A helical protein surface poses an awkward chemical problem: charged side chains stand beside small nonpolar ones, and a binder must cover the nonpolar patches while compensating every polar group it strips of water. Here that surface belonged to a DUF1320 domain-containing protein from Streptomyces, and the binder was a nanobody.

Target sequence: MEEALTAYAYAYRVKHLEEQADAWHQTKRLTEYVTAVRDHATSLPPGQERTEIEAWLAFADARLQHLTESAPAPKLPSPPKPSGDDLKPFLGHWSPYGPRSY

Starting nanobody: EVQLLESGGGEVQPGGSLRLSCAASGFTISDYFMSWYRQAPGKQREWVSTISYHGVTVYAESVKGRFTISRDNAKNTLYLQMSSLRAEDTAVYYCAKGHLSGYRYVRGNPSWGQGTLVTVKP

Here is the predicted structure of the unmutated complex.
């Protein structure tokens, strides 16, 4: 039971880390795209094409604001209390990541 | 120091109108994308509308045709004219300075005001 709880906490933290890194990369990628689109629009004369791109940029800027606001602080998370179903994958006498009796 | 101060909220009946104001200081609003957001109790903050530095406007589908975003550059003030208000429009409304400017992407956290409450009675 304690070994399963330890493995659960480790797996939860690894998944959290990977999700946070993916979210960070997505925001970075989108920022680069939006910056490139804005630079393109700057090269265009006033007109319908520039207006349509600026409407796209207005939507994209709002989306970036949402992603930046939603970014969690980087800290070691505390996993939620597991159910029996949450622990099932970690029940057993062997784990490649944890000590086996030491 | 960037500051945003929303005002103009209140109680209205369904079908009523309100005009929200956002007084900005510490920056020039016409240099940035400026937005309105709203947050109903127990809900996530929802994007409402954005105006570009050239005055191009975009609206969420739920408010298109009923809300109008505008600004007064001389007063450095953003507005949201709301009409045909419905119970689902009840929320705290926030003004926000965007990440993009007319000159470059500006890194940093978005700036928010404290919000102004709009209540549409059932």
């Amino acid at each position: 039971m304690e070994e399963a709880l330890t493995a659960y906490a480790y797996a939860y933290r690894v998944k959290h880390l990977e999700e946070q890194a993916d979210a960070w990369h997505q925001t970075k990628r989108l920022t680069e795209y939006v910056t490139a689109v804005r630079d393109h629009a700057t090269s265009l004369p006033p007109g319908q094409e520039r207006t349509e791109i600026e409407a796209w940029l207005a939507f994209a800027d709002a989306r970036l604001q949402h992603l930046t606001e939603s970014a969690p602080a980087p800290k070691l998370p505390s996993p939620p209390k597991p159910s029996g179903d949450d622990l099932k994958p970690f029940l057993g006498h062997w784990s490649p990541y944890g000590p086996r009796s030491y | 120091e960037v500051q945003l101060l929303e005002s103009g909220g209140g109680e209205v009946q369904p079908g009523g109108s309100l005009r929200l104001s956002c007084a900005a200081s510490g920056f020039t609003i016409s240099d940035y994308f400026m937005s309105w957001y709203r947050q109903a109790p127990g809900k996530q903050r929802e994007w409402v509308s954005t105006i570009s530095y050239h005055g191009v406007t975009v609206y969420a589908e739920s408010v298109k045709g009923r809300f109008t975003i505008s600004r007064d550059n001389a007063k450095n003030t953003l507005y949201l004219q709301m009409s045909s208000l419905r119970a689902e429009d009840t929320a705290v409304y926030y003004c926000a300075k965007g990440h993009l400017s007319g000159y470059r992407y500006v890194r940093g956290n978005p700036s928010w005001g404290q919000g102004t409450l709009v209540t549409v009675k059932p």

All structures and outcomes were computed rather than measured, so every effect on binding is a prediction. Each mutant carried one swap in the nanobody and was compared with the baseline, the best design up to that point. Numbering runs sequentially along each chain, not by an antibody scheme.

## Mutant 1: position 56

Glutamine went in place of Val56 in CDR2, the second binding loop. The valine's contacts were unknown, since the starting nanobody could not be placed reliably on the target. Predicted affinity turned out lower. The mutant's placement was also uncertain, leaving the loss unexplained.

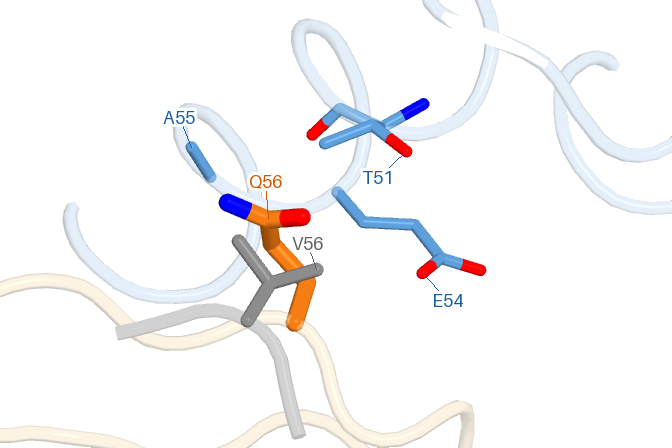
Glutamine (orange) in place of Val56 (gray), with target Thr51, Glu54 and Ala55 in blue. In every panel, a dashed line is a polar contact in that particular model; the text goes by what most predictions agree on, which may be fewer bonds.

## Mutant 2: position 33

Serine stood in place of Phe33 in CDR1, whose partners were likewise uncertain. In the model, this left the nanobody worse at binding. No dependable arrangement emerged, though losing a large nonpolar ring was a plausible cause.

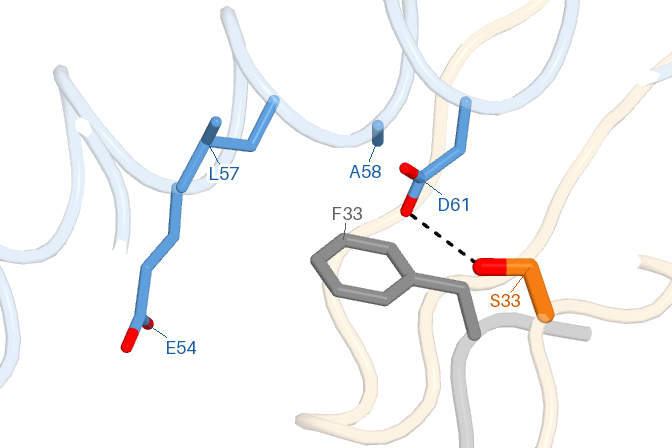
Serine in place of Phe33, with target Glu54, Leu57, Ala58 and Asp61.

## Mutant 3: position 102

Lysine was put in place of Gly102, a CDR3 residue with no assignable contacts. The prediction was for greatly improved binding, and this mutant became the baseline. The complex now had a credible geometry, with Lys102 hydrogen-bonded to target Arg38. Because that bond used the lysine's backbone, the gain may have owed more to restraining a flexible loop than to adding charge.

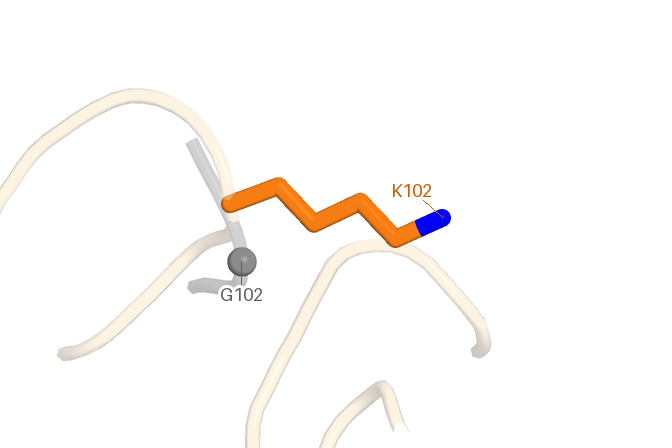
Lysine in place of Gly102, with no target residue near enough to show.

## Mutant 4: position 98

Serine went in place of Gly98, which had only grazed target Asp61 from CDR3. Computed affinity came out higher, and the swap joined the baseline. Ser98 hydrogen-bonded to Asp61, a pairing of hydroxyl and carboxylate that probably helped. Binder Ser101 gained a backbone hydrogen bond to target Arg38, and binder Arg107 settled against target Thr27 and Thr31, although binder Leu100 left target Val34.

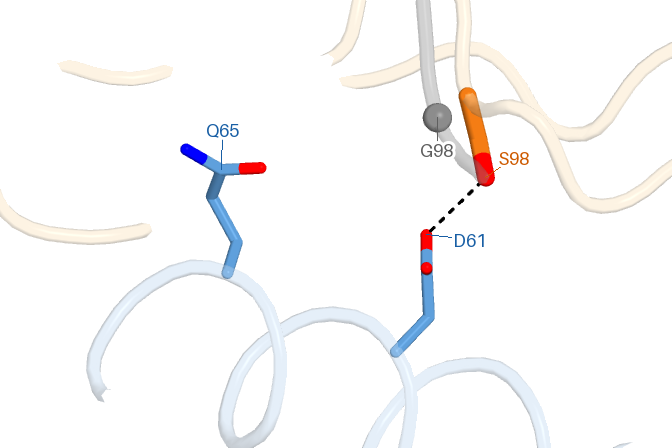
Serine in place of Gly98, with target Asp61 and Gln65.

## Mutant 5: position 53

Glutamate stood in place of Tyr53, which had brushed target Arg38 and Glu54 from CDR2. The modelled nanobody appeared far worse at binding. Glu53 formed a salt bridge with Arg38 but lay near the like charge of Glu54. CDR3 also lost contacts, including binder Tyr103's backbone hydrogen bond to Arg38, suggesting that the ring had supported the neighbouring loop.

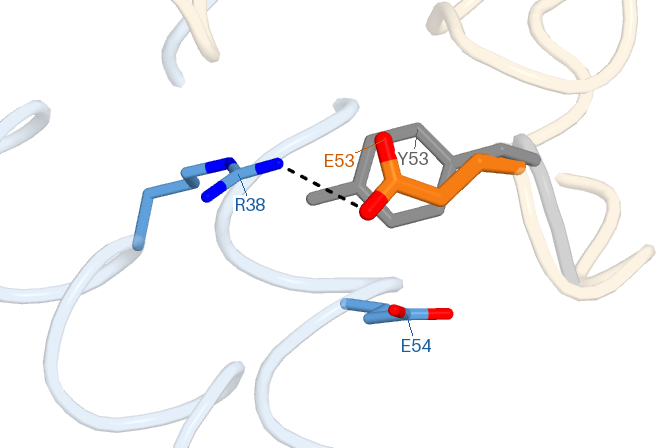
Glutamate in place of Tyr53, with target Arg38 and Glu54.

## Mutant 6: position 53

Glutamine was tried in place of the same Tyr53, at the edge of target Arg38 and Glu54. Binding was predicted to weaken sharply. Gln53 only skimmed Arg38, and binder Tyr103 again lost its backbone bond. Since a neutral residue also fared badly, the missing ring seemed a better explanation than charge repulsion.

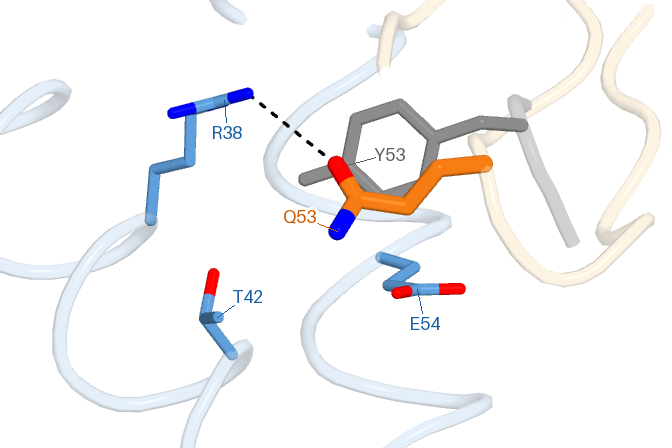
Glutamine in place of Tyr53, with target Arg38, Thr42 and Glu54.

## Mutant 7: position 58

Threonine went in place of Val58 in CDR2, which had rested on target Ala55 and Ala58. Predicted affinity was essentially unchanged, and the baseline stood. Threonine covered both alanines, presumably because its branched shape resembles valine's.

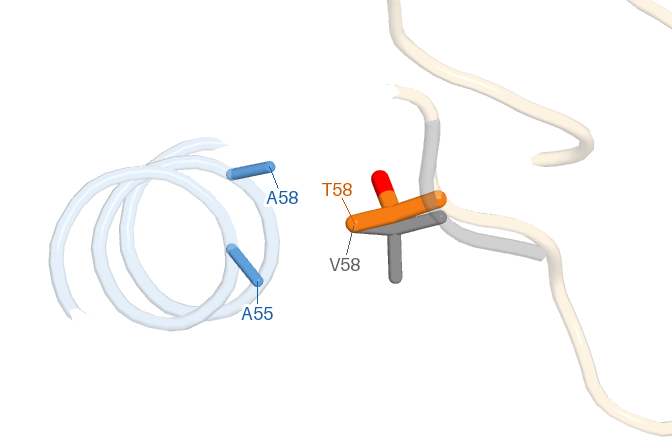
Threonine in place of Val58, with target Ala55 and Ala58.

## Mutant 8: position 33

Valine was put in place of Phe33, which in this baseline lay against target Glu54, Leu57 and Ala58. In the model, the swap left a much poorer binder that could no longer be positioned reliably. As with serine, a smaller side chain probably could not span the patch, even though this one was nonpolar.

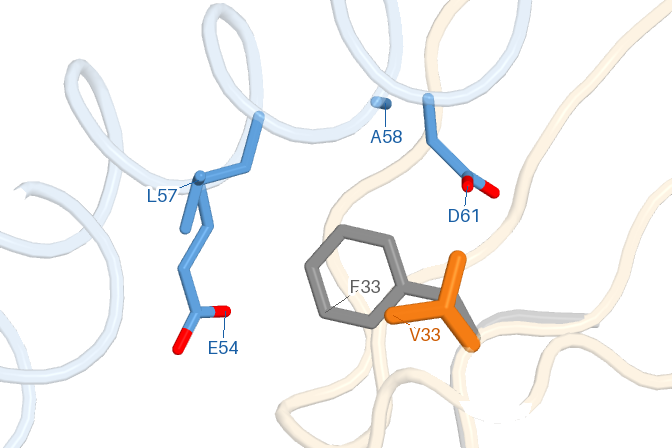
Valine in place of Phe33, overlaid on the baseline's pose, with target Glu54, Leu57, Ala58 and Asp61.

## Mutant 9: position 109

Threonine stood in place of Asn109, a CDR3 residue in faint contact with target Thr68. Computed binding was about level with the baseline, which was retained. Thr109 lightly touched target Gln65 and Thr68, probably too little to matter, and a new hydrogen bond from binder Tyr105 to target Asp61 brought no evident benefit.

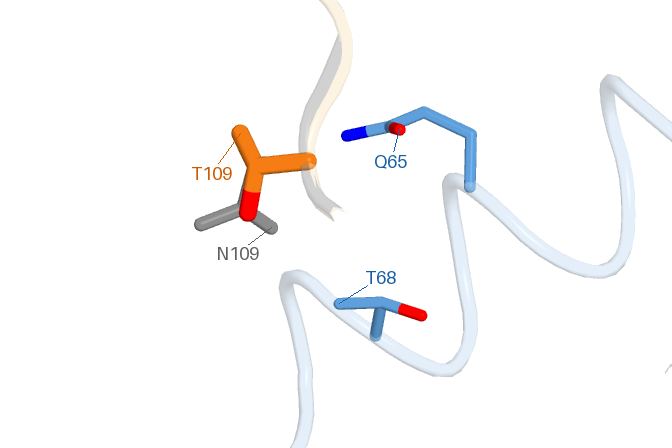
Threonine in place of Asn109, with target Gln65 and Thr68.

## Mutant 10: position 107

Histidine went in place of Arg107 in CDR3, which had leaned on target Thr27 and Thr31. Expected affinity turned out much the same, so arginine stayed. His107 met target Thr31 and Leu64 and hydrogen-bonded to Thr68, while binder Tyr105 lost its hold on Thr31. Gains and losses may have cancelled.

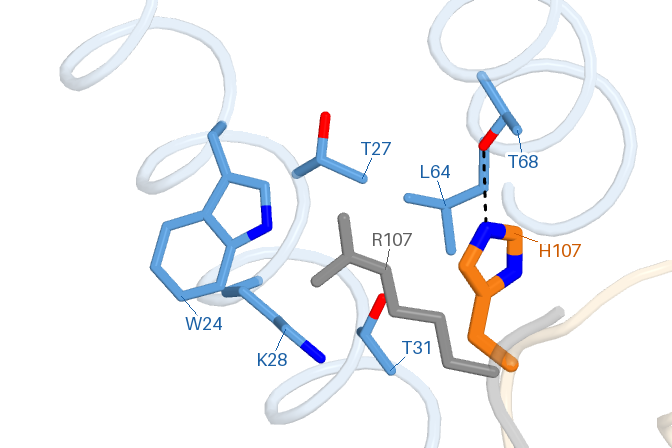
Histidine in place of Arg107, with target residues including Thr27, Thr31, Leu64 and Thr68.

## Mutant 11: position 52

Leucine was tried in place of Ser52 in CDR2, which had sat against target Glu54 and hydrogen-bonded to it. The modelled nanobody appeared far less able to bind, and no trustworthy complex resulted. Leucine probably added bulk where a small hydrogen-bond donor had fitted.

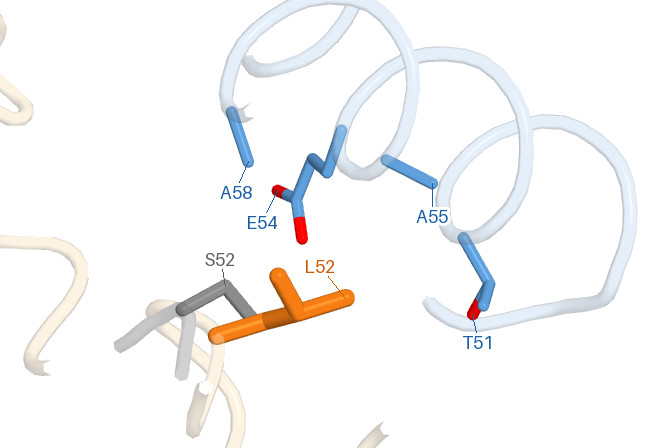
Leucine in place of Ser52, with target Thr51, Glu54, Ala55 and Ala58.

## Mutant 12: position 50

Leucine stood in place of Thr50, a CDR2 residue touching target Ala58. The prediction was for greatly weakened binding. Leu50 still reached Ala58, but binder Phe33 and Ser52 lost their packing against target Glu54, and binder Leu100 shifted from target Leu57 to Val34. Despite new CDR3 hydrogen bonds, the larger side chain seemed to disturb its neighbours' fit.

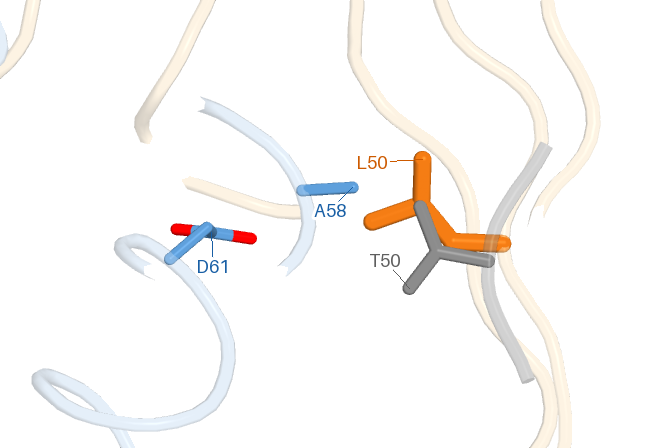
Leucine in place of Thr50, with target Ala58 and Asp61.

## Mutant 13: position 54

Isoleucine went in place of His54 in CDR2, which had lain against target Arg50 and Glu54 and hydrogen-bonded to the latter. Predicted affinity fell. Isoleucine kept both packing contacts but not the bond, suggesting that the carboxylate needed a polar partner.

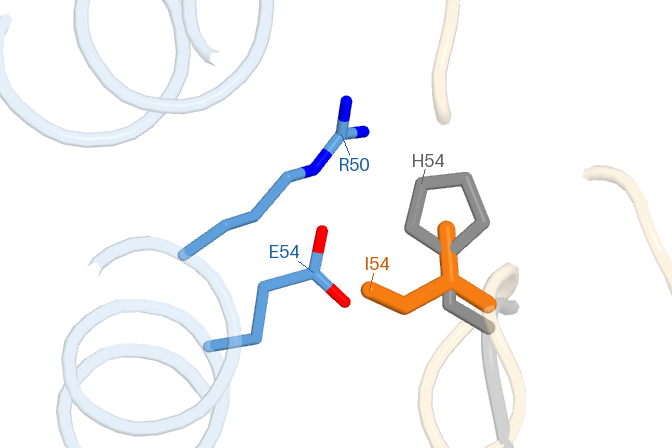
Isoleucine in place of His54, with target Arg50 and Glu54.

## Mutant 14: position 104

Serine was put in place of Arg104, which had scarcely reached target Arg38 from CDR3. In the model, the nanobody bound no better or worse, and the swap was set aside. Ser104 remained just as peripheral, while binder Tyr105 gained a hydrogen bond to target Asp61 and binder Arg107 slipped off target Thr27.

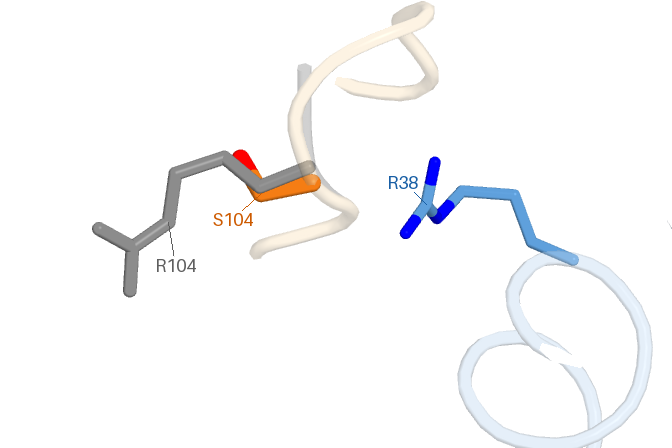
Serine in place of Arg104, with target Arg38.

## Mutant 15: position 104

Glutamate in place of Arg104 reversed the charge at that glancing contact with target Arg38. Predicted binding was about equal to the baseline, which stayed. Glu104 made only the same marginal contact, so the position was probably too exposed for charge to count.

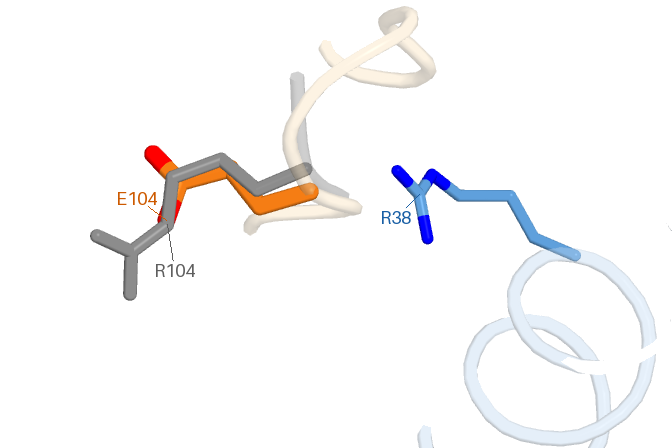
Glutamate in place of Arg104, with target Arg38.

## Mutant 16: position 52

Methionine stood in place of Ser52, a hydrogen-bond partner of target Glu54. Computed affinity turned out far lower, and the nanobody's placement became uncertain. Though more flexible than leucine, methionine likely shared its drawbacks of excess size and no hydroxyl.

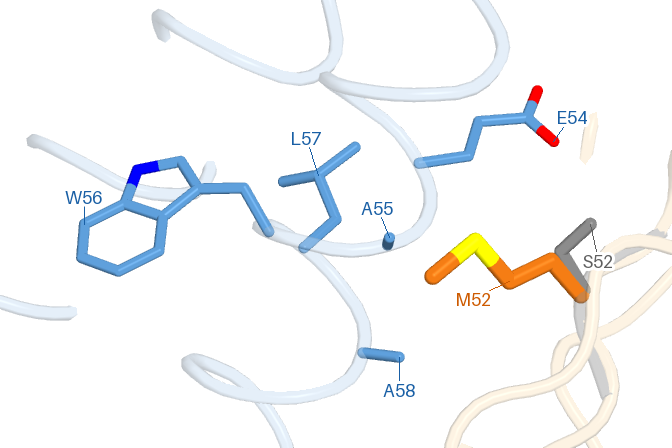
Methionine in place of Ser52, overlaid on the baseline's pose, with target Glu54 through Ala58.

## Mutant 17: position 100

Asparagine went in place of Leu100 in CDR3, which had nestled among target Arg38, Leu57 and Asp61. The swap appeared to leave the modelled nanobody worse at binding. Asn100 and binder Tyr105 both hydrogen-bonded to Asp61, but this apparently did not repay the lost nonpolar packing.

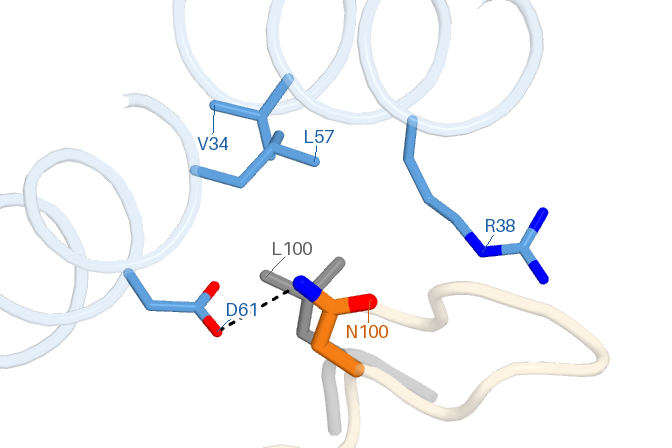
Asparagine in place of Leu100, with target Val34, Arg38, Leu57 and Asp61.

## Mutant 18: position 110

Methionine was tried in place of Pro110 in CDR3, which had rested on target Gln65. Binding was predicted to improve, and the swap was kept. Met110 lay against target Asp61 and Gln65, and both its backbone and binder Asn109 hydrogen-bonded to Gln65. Binder Arg107 exchanged target Thr31 for Trp24. Removing proline's ring may have freed the backbone to bond while the longer side chain extended the packing.

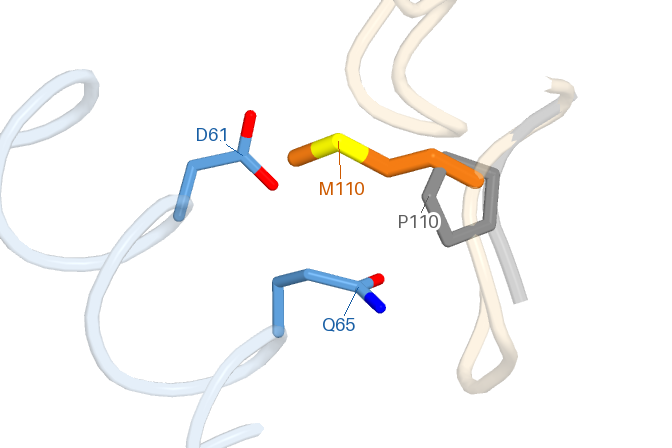
Methionine in place of Pro110, with target Asp61 and Gln65.

## The resulting interface

The best design of the series carried serine in place of Gly98, lysine in place of Gly102 and methionine in place of Pro110. Its predicted binding was far better than that of the start, with moderate confidence in the modelled interface.

Final nanobody: EVQLLESGGGEVQPGGSLRLSCAASGFTISDYFMSWYRQAPGKQREWVSTISYHGVTVYAESVKGRFTISRDNAKNTLYLQMSSLRAEDTAVYYCAKSHLSKYRYVRGNMSWGQGTLVTVKP

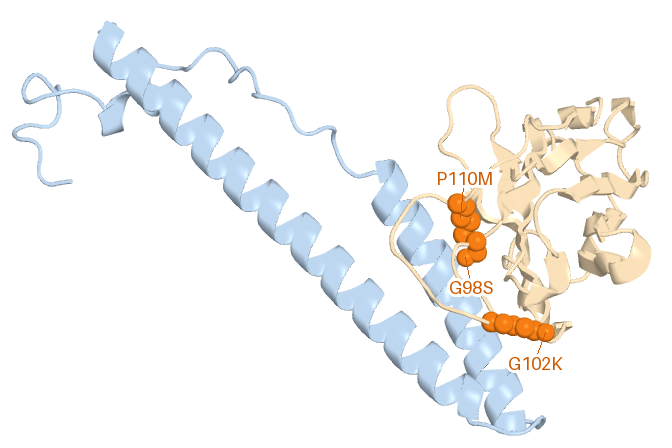
The final complex, with the target pale blue, the binder pale orange and side chains that differ from the start as orange spheres.

Along the target helix bearing Glu54, Leu57 and Ala58, the predictions favored a close fit from the binder: an aromatic ring at 33, a compact residue at 50, a small hydroxyl at 52, a hydrogen-bonding side chain at 54 and a nonpolar one at 100. Near target Arg38, they favored tyrosine at binder position 53 and backbone hydrogen bonds from CDR3, with lysine preferred to glycine at 102. Target Asp61 and Gln65 were best served by binder Ser98 and Met110. The binder's framework added aromatic packing from Tyr37, Trp47 and Trp112 and a salt bridge from Arg45 to target Glu69, though no mutant tested these.

Binder positions 58, 104, 107 and 109 tolerated the swaps tried. The predictions argued against adding bulk at 50 or 52, removing the rings at 33 or 53, giving up hydrogen bonds to target Glu54, or putting polar amides in place of binder Val56 and Leu100. An extra hydrogen bond or salt bridge did not by itself raise predicted affinity when the surrounding fit suffered.